A phenylalanine on a surface loop is the most distinctive residue of this site, with small nonpolar side chains, an arginine and several glutamates nearby. The target is a siderophore-interacting protein C-terminal domain-containing protein from the Terrabacteria group, possibly just one domain of it.

Target sequence: MAPSRQQPSDRVLIAGAVEDLPEIHRLLEDLPETAYGQVFVEVALEEQVRILPAPPNVTVSWLVRSERPSDVPSLCFADHGEALAAAVLAWTAEWCLADSEPTTSVWIGCSDSPWIDQTRAAVQVELTAAGQDVQVEFGG

The binder is a helical, 68-residue miniprotein with this starting sequence: QSREEFAARLDPGGAKVLQLALRFYERKPGDPRATLEELREWLDRADRERLERRLEEMAEFFEELRRR

At the start, binder Leu20, Arg23 and Phe24 from helix 2 and Trp42 from helix 3 gather around that phenylalanine, target Phe77. Every structure and every effect on binding described here comes from computation, not from experiment. Each trial alters the running best, initially the starting design, and is compared with it.

## Trial 1: F24Q

F24Q is computed to be unfavorable. Binder Phe24 rests against target Cys76 and Phe77, and with glutamine there the binder cannot be placed reliably. A polar amide probably substitutes poorly for a ring on this nonpolar patch.

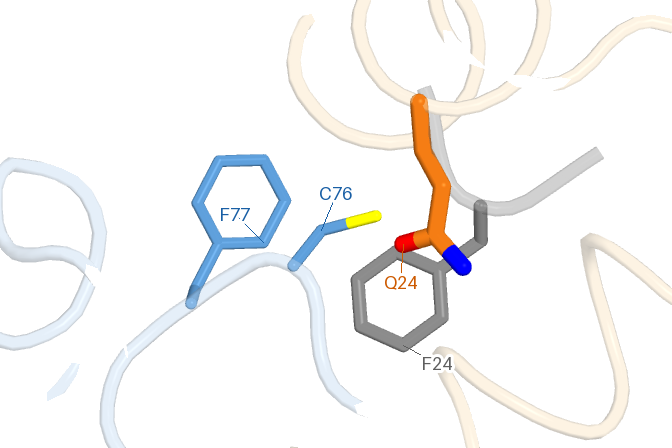
F24Q beside target Cys76 and Phe77, with the old side chain gray, the new one orange and target residues blue. These views use one predicted model apiece and draw its polar contacts as dashes; a bond that most other predictions lack is treated as absent in the text.

## Trial 2: W42K

W42K is also computed to be unfavorable. Binder Trp42 lies against target Ala44, Arg65, Ser66 and Phe77, hydrogen-bonds to the backbone of Phe77 and Ala78, and makes a backbone hydrogen bond with Arg65. Lysine yields no dependable complex, plausibly because it lacks the broad ring.

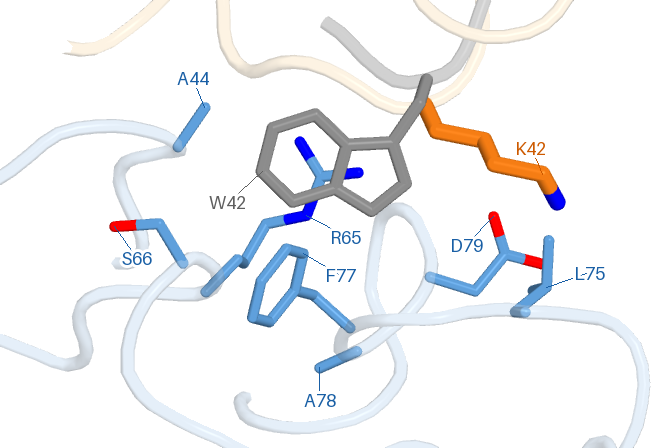
W42K laid onto the earlier pose, near target Arg65, Ser66 and Phe77.

## Trial 3: W42M

At the same position, W42M is computed to be unfavorable. Methionine is nonpolar, yet the binding arrangement again becomes uncertain. Hydrophobicity alone seems not to replace tryptophan's flat shape and hydrogen-bonding ring nitrogen.

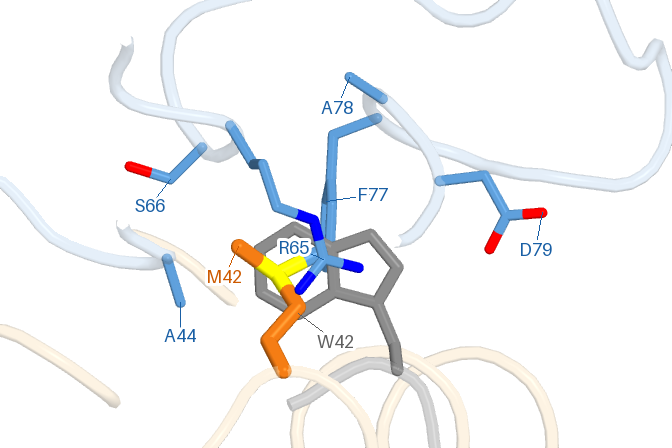
W42M among target Ala44, Arg65, Phe77 and Ala78.

## Trial 4: L51H

L51H, in helix 4, is computed to be strongly favorable and is carried forward. Leucine only grazes target Leu45, whereas histidine hydrogen-bonds to target Glu47, so a donor appears to suit this acidic spot.

Other contacts shift too and may share in the gain. Binder Leu43 and Asp47 now meet target Leu45, and binder Asp44 meets target Ala44. Meanwhile Asp44 loses its hydrogen bond to target His80, and binder Arg45 its salt bridge to target Asp112.

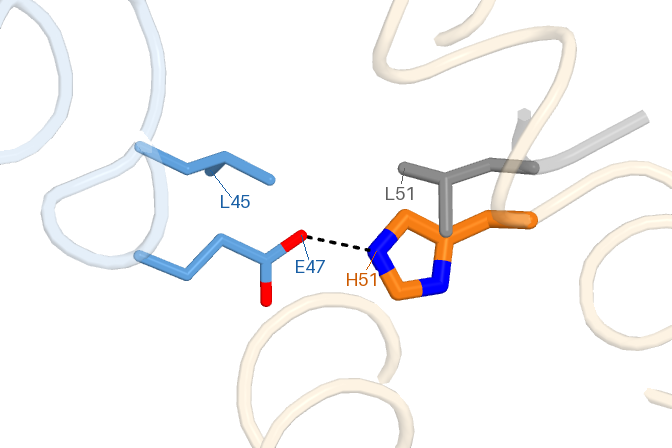
L51H with target Leu45 and Glu47.

## Trial 5: L20N and R50A

Together, L20N and R50A are computed to be highly unfavorable. Binder Leu20 touches target Ser66 and Phe77, while binder Arg50, in helix 4, lies along target Glu47 and forms a salt bridge with it. The variant has no convincing placement. Lost nonpolar packing, lost charge pairing or both could be responsible.

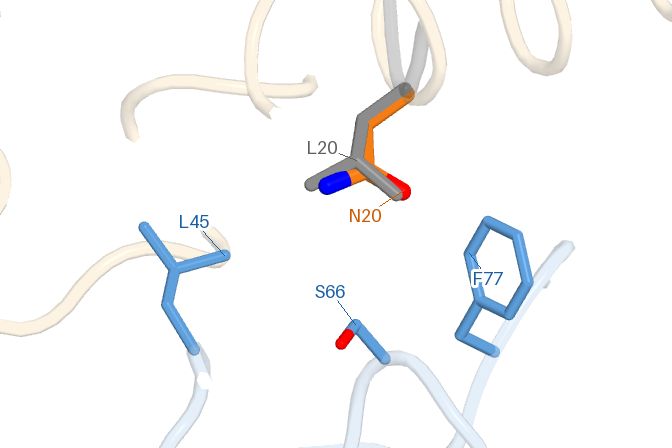
L20N superimposed on the earlier pose, with target Leu45, Ser66 and Phe77.

## Trial 6: D44F

The computed effect of D44F is strongly unfavorable. Binder Asp44, in the loop before helix 4, touches target Val18 and Ala44, hydrogen-bonds to the Ala44 backbone and forms a salt bridge with target Arg65. A phenylalanine side chain can make neither polar interaction, which may be why no clear binding mode emerges.

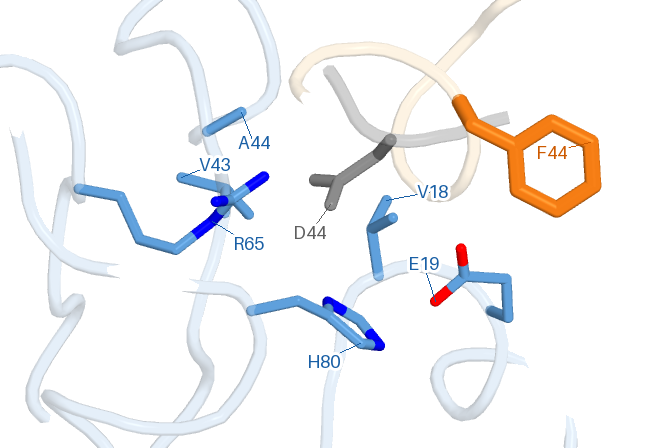
D44F overlaid on the earlier pose, near target Val18, Ala44 and Arg65.

## Trial 7: W42G

W42G is computed to be unfavorable by a wide margin. Glycine removes the entire side chain that spans target Ala44, Arg65, Ser66 and Phe77, and it may also loosen helix 3. As with lysine and methionine, the binder's position is left in doubt, suggesting a need for the ring itself.

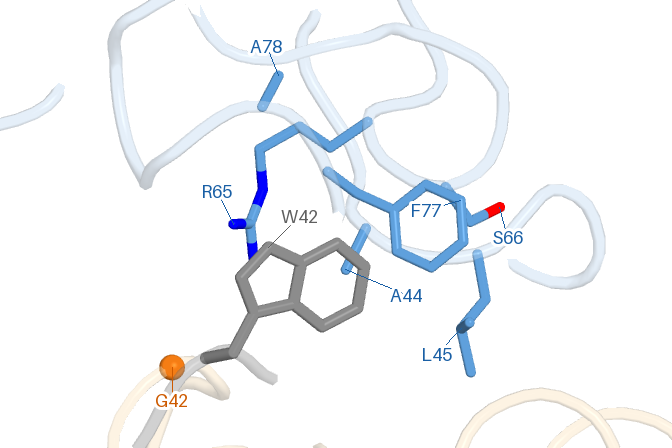
W42G on the earlier pose, with target Ala44, Arg65, Ser66 and Phe77.

## Trial 8: R27W

For R27W, in helix 2, the computed result is very unfavorable. Binder Arg27 leans on target Cys76, and the tryptophan variant finds no well-defined fit. A rigid, bulky ring may be unable to follow this target loop as a flexible arginine does.

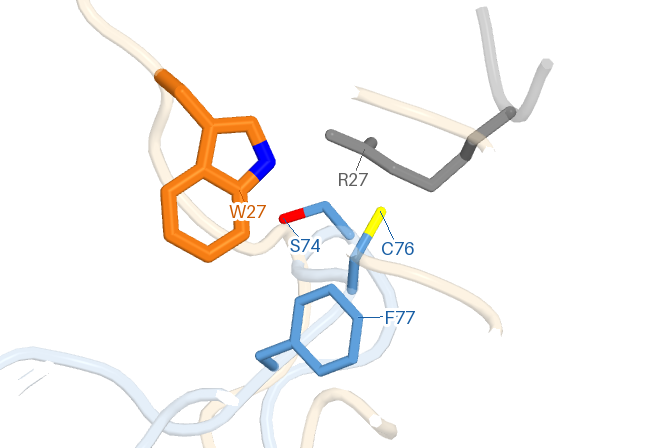
R27W laid onto the earlier pose, beside target Ser74, Cys76 and Phe77.

## Trial 9: R50K

R50K is computed to be about neutral, so the running best keeps arginine. Lysine gives up the salt bridge and scarcely reaches target Glu47. Binder His51 also loses its hydrogen bond to that glutamate, and binder Asp47 moves away from both it and target Leu45.

In exchange, binder Arg45 pairs with target Asp112 and binder Ala46 meets target Val18, although binder Asp11 approaches the like-charged target Glu47. These gains and losses may roughly cancel.

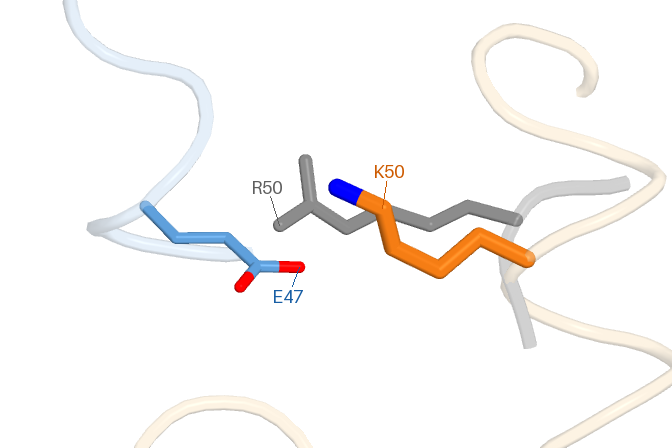
R50K next to target Glu47.

## Trial 10: L43Y

L43Y is computed to be strongly unfavorable. Binder Leu43, in the loop after helix 3, makes a nonpolar contact with target Leu45. Tyrosine leaves the complex poorly defined, perhaps because its longer, polar-tipped ring does not fit the same space.

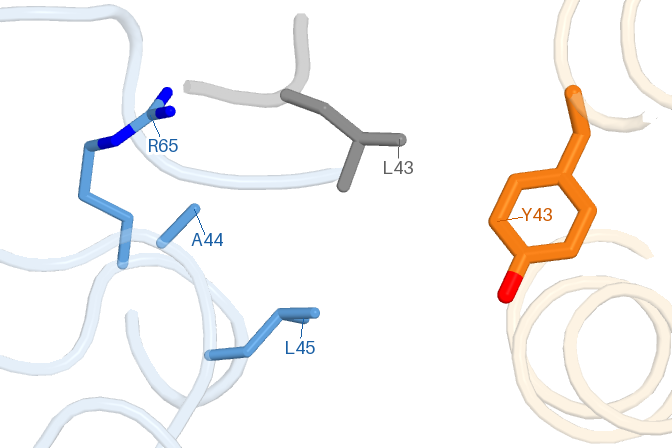
L43Y overlaid on the earlier pose, with target Ala44, Leu45 and Arg65.

## Trial 11: D44E

The change D44E is computed to be highly unfavorable. Glutamate keeps the charge that pairs binder Asp44 with target Arg65, yet gives no trustworthy placement. Taken with D44F, this suggests that the position needs both a negative charge and aspartate's short reach.

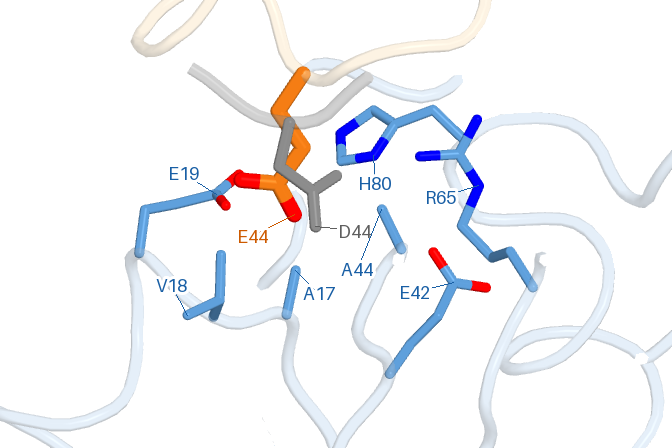
D44E among target Val18, Glu19, Ala44, Arg65 and His80.

## Trial 12: D47V

In helix 4, D47V is computed to be very unfavorable. Binder Asp47 touches target Leu45 and hydrogen-bonds to target Gln48, despite sitting near the like-charged target Glu47. Valine packs against Leu45 and Gln48 without that bond, and binder Trp42 loses its hydrogen bond to the target Phe77 backbone. The polar contacts seem to outweigh any relief from repulsion.

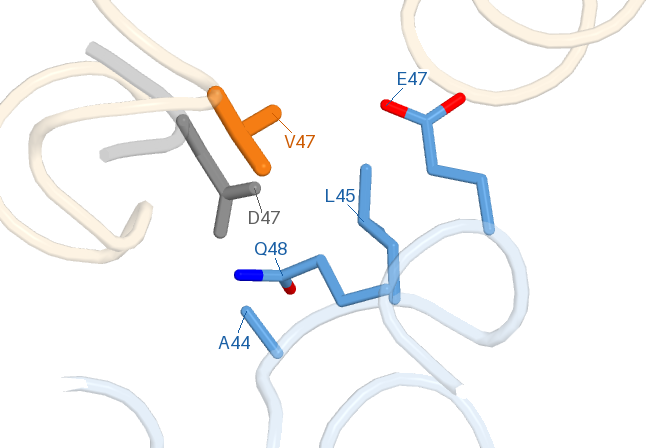
D47V with target Leu45, Glu47 and Gln48.

## Trial 13: D47I

D47I, too, is computed to be strongly unfavorable. Like valine, isoleucine cannot replace aspartate's hydrogen bond to target Gln48, and here no reliable bound arrangement remains. Both side chains also branch close to the backbone, which may strain the helix.

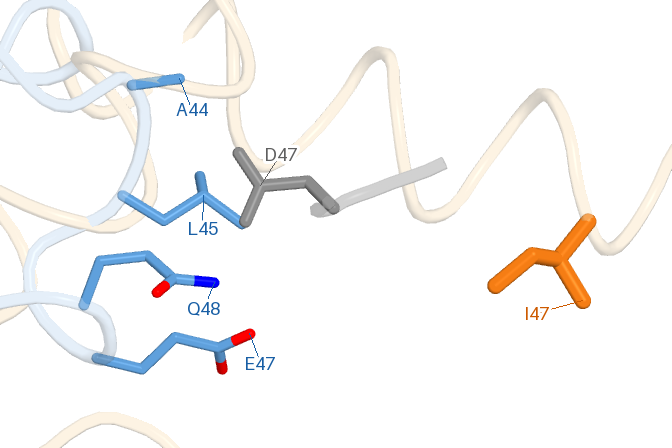
D47I on the earlier pose, near target Leu45, Glu47 and Gln48.

## Trial 14: D47K and R50E

Combining D47K with R50E is computed to be highly unfavorable. The swap removes the aspartate that bonds to target Gln48 and puts an acid where arginine pairs with target Glu47. The binder's placement becomes uncertain, and the effects of the two charge reversals cannot be separated.

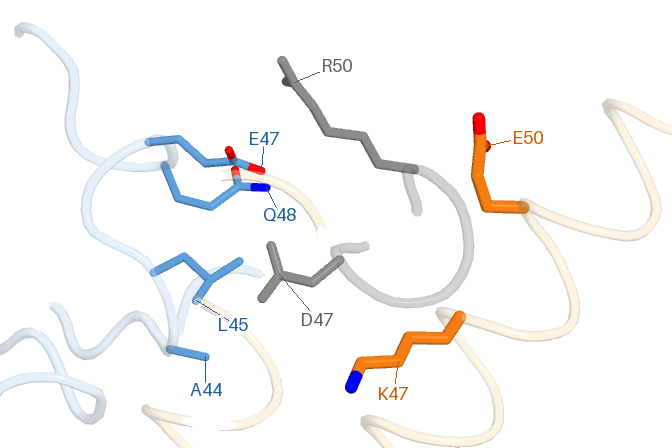
D47K and R50E superimposed on the earlier pose, with target Leu45, Glu47 and Gln48.

## Trial 15: T35A and L39F

T35A and L39F together are computed to be favorable, and both enter the running best. Neither helix 3 position makes a lasting target contact, before or after. Nearby, binder Trp42 gains packing against target Leu45, while binder Leu43 gains a backbone hydrogen bond, and Asp44 a hydrogen bond, to target His80. The pair may adjust how the helix presents the following loop, but neither change can be credited alone.

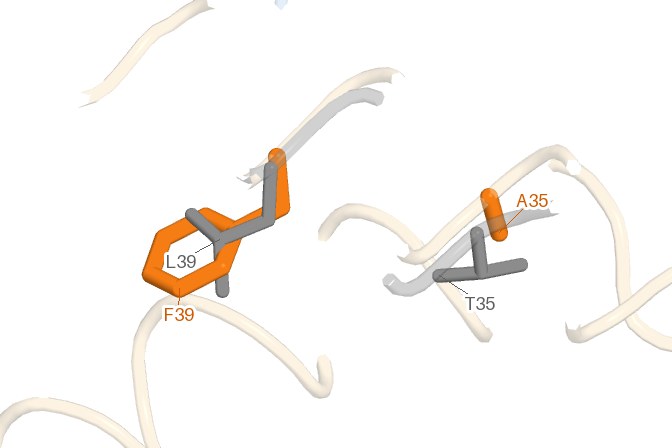
T35A and L39F, with no target residue close enough to draw.

## Trial 16: R23M

R23M is computed to be unfavorable by a large margin. Binder Arg23 rests on target Phe77, and methionine gives no credible complex. Arginine's flat, positively charged end can interact well with an aromatic ring, which may be what methionine lacks.

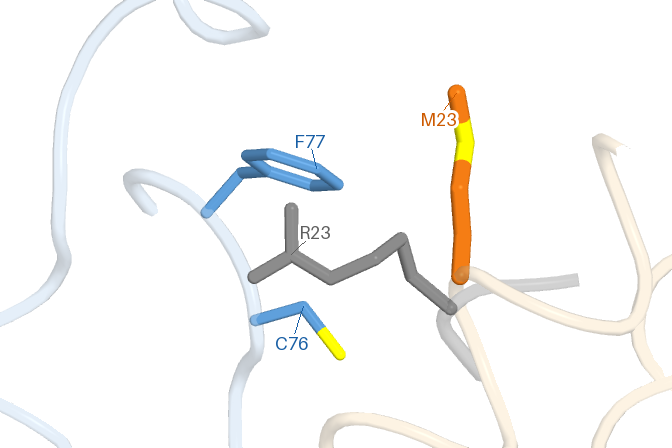
R23M laid onto the earlier pose, beside target Cys76 and Phe77.

## Trial 17: D11G

The computed effect of D11G is favorable, and the change is kept. Neither residue at this binder loop position steadily touches the target, so the contacts do not explain the result. Glycine might ease the turn, or removing a negative charge might help near an acidic surface.

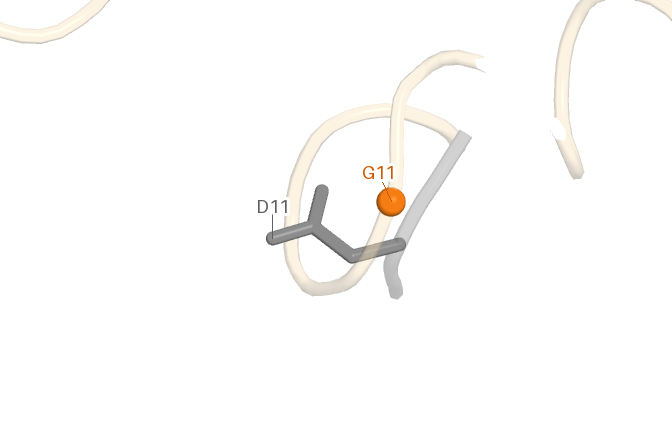
D11G, with no target residue near enough to be shown.

## Trial 18: R50H

R50H is computed to make little difference and is not kept. Histidine only brushes target Glu47, where arginine forms a salt bridge, and binder Asp44 loses its packing against target Ala44. As with R50K, the salt bridge appears dispensable.

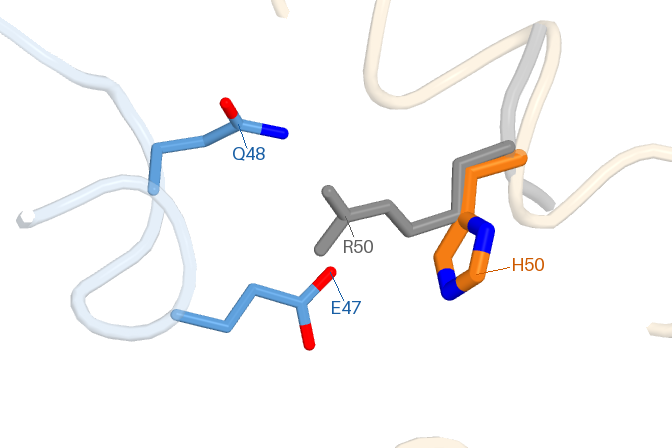
R50H near target Glu47 and Gln48.

## Trial 19: H51N

H51N is computed to be unfavorable. Binder His51 hydrogen-bonds to target Glu47, while asparagine makes only glancing contact with it and with target Leu45. Binder Asp44 also loses its packing against target Ala44, and binder Arg45 its backbone hydrogen bond with target Glu19. Asparagine can donate a hydrogen bond but may be too short to do so here.

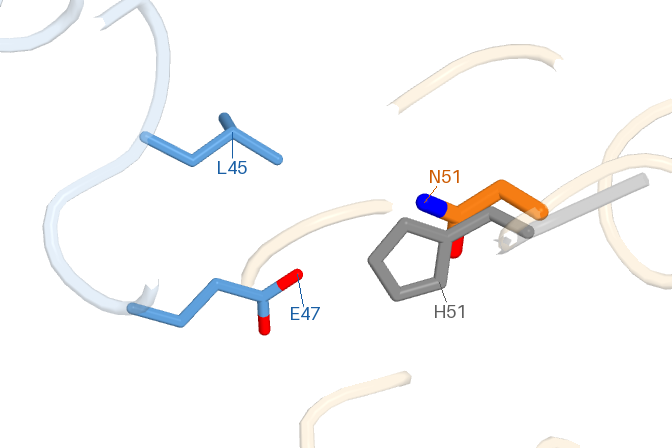
H51N with target Leu45 and Glu47.

## What this target wants

The overall best design carries D11G, T35A, L39F and L51H, and its predicted binding is far more favorable than that of the start, with a confidently modelled interface.

Final sequence: QSREEFAARLGPGGAKVLQLALRFYERKPGDPRAALEEFREWLDRADRERHERRLEEMAEFFEELRRR

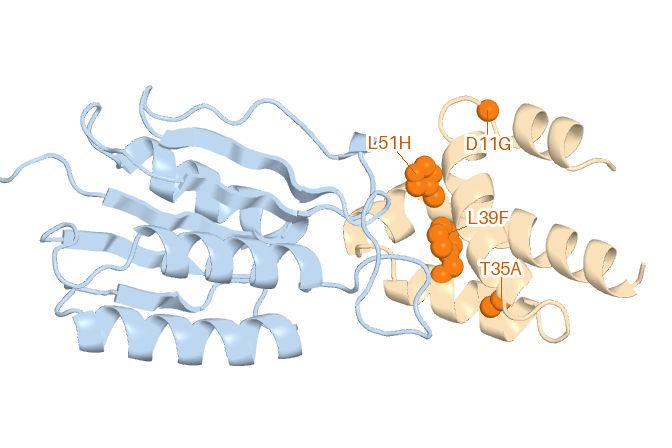
The whole final complex, with the target pale blue, the binder pale orange and the side chains that differ from the start as orange spheres.

The predictions favor a binder that encloses target Phe77 and its loop. Tryptophan at binder position 42 supplies a broad ring and hydrogen bonding, phenylalanine at 24 covers target Cys76 and Phe77, and arginines at 23 and 27 lie along the loop. Binder Leu20 joins this cluster, although it is never changed alone.

Across the rest of the site, the predictions favor leucine at binder position 43 against target Leu45, a short acid at 44 for target Arg65, aspartate at 47 for target Gln48, and histidine at 51 for target Glu47. Binder position 50 accepts arginine, lysine or histidine about equally. Away from the interface, they favor glycine at 11 and the pairing of alanine at 35 with phenylalanine at 39.

They argue against replacing the binder's ring at 42 with a flexible chain or glycine, or the ring at 24 with an amide. They also disfavor bulky aromatics at 27, 43 and 44, methionine at 23, a longer acid at 44, and branched nonpolar side chains at 47.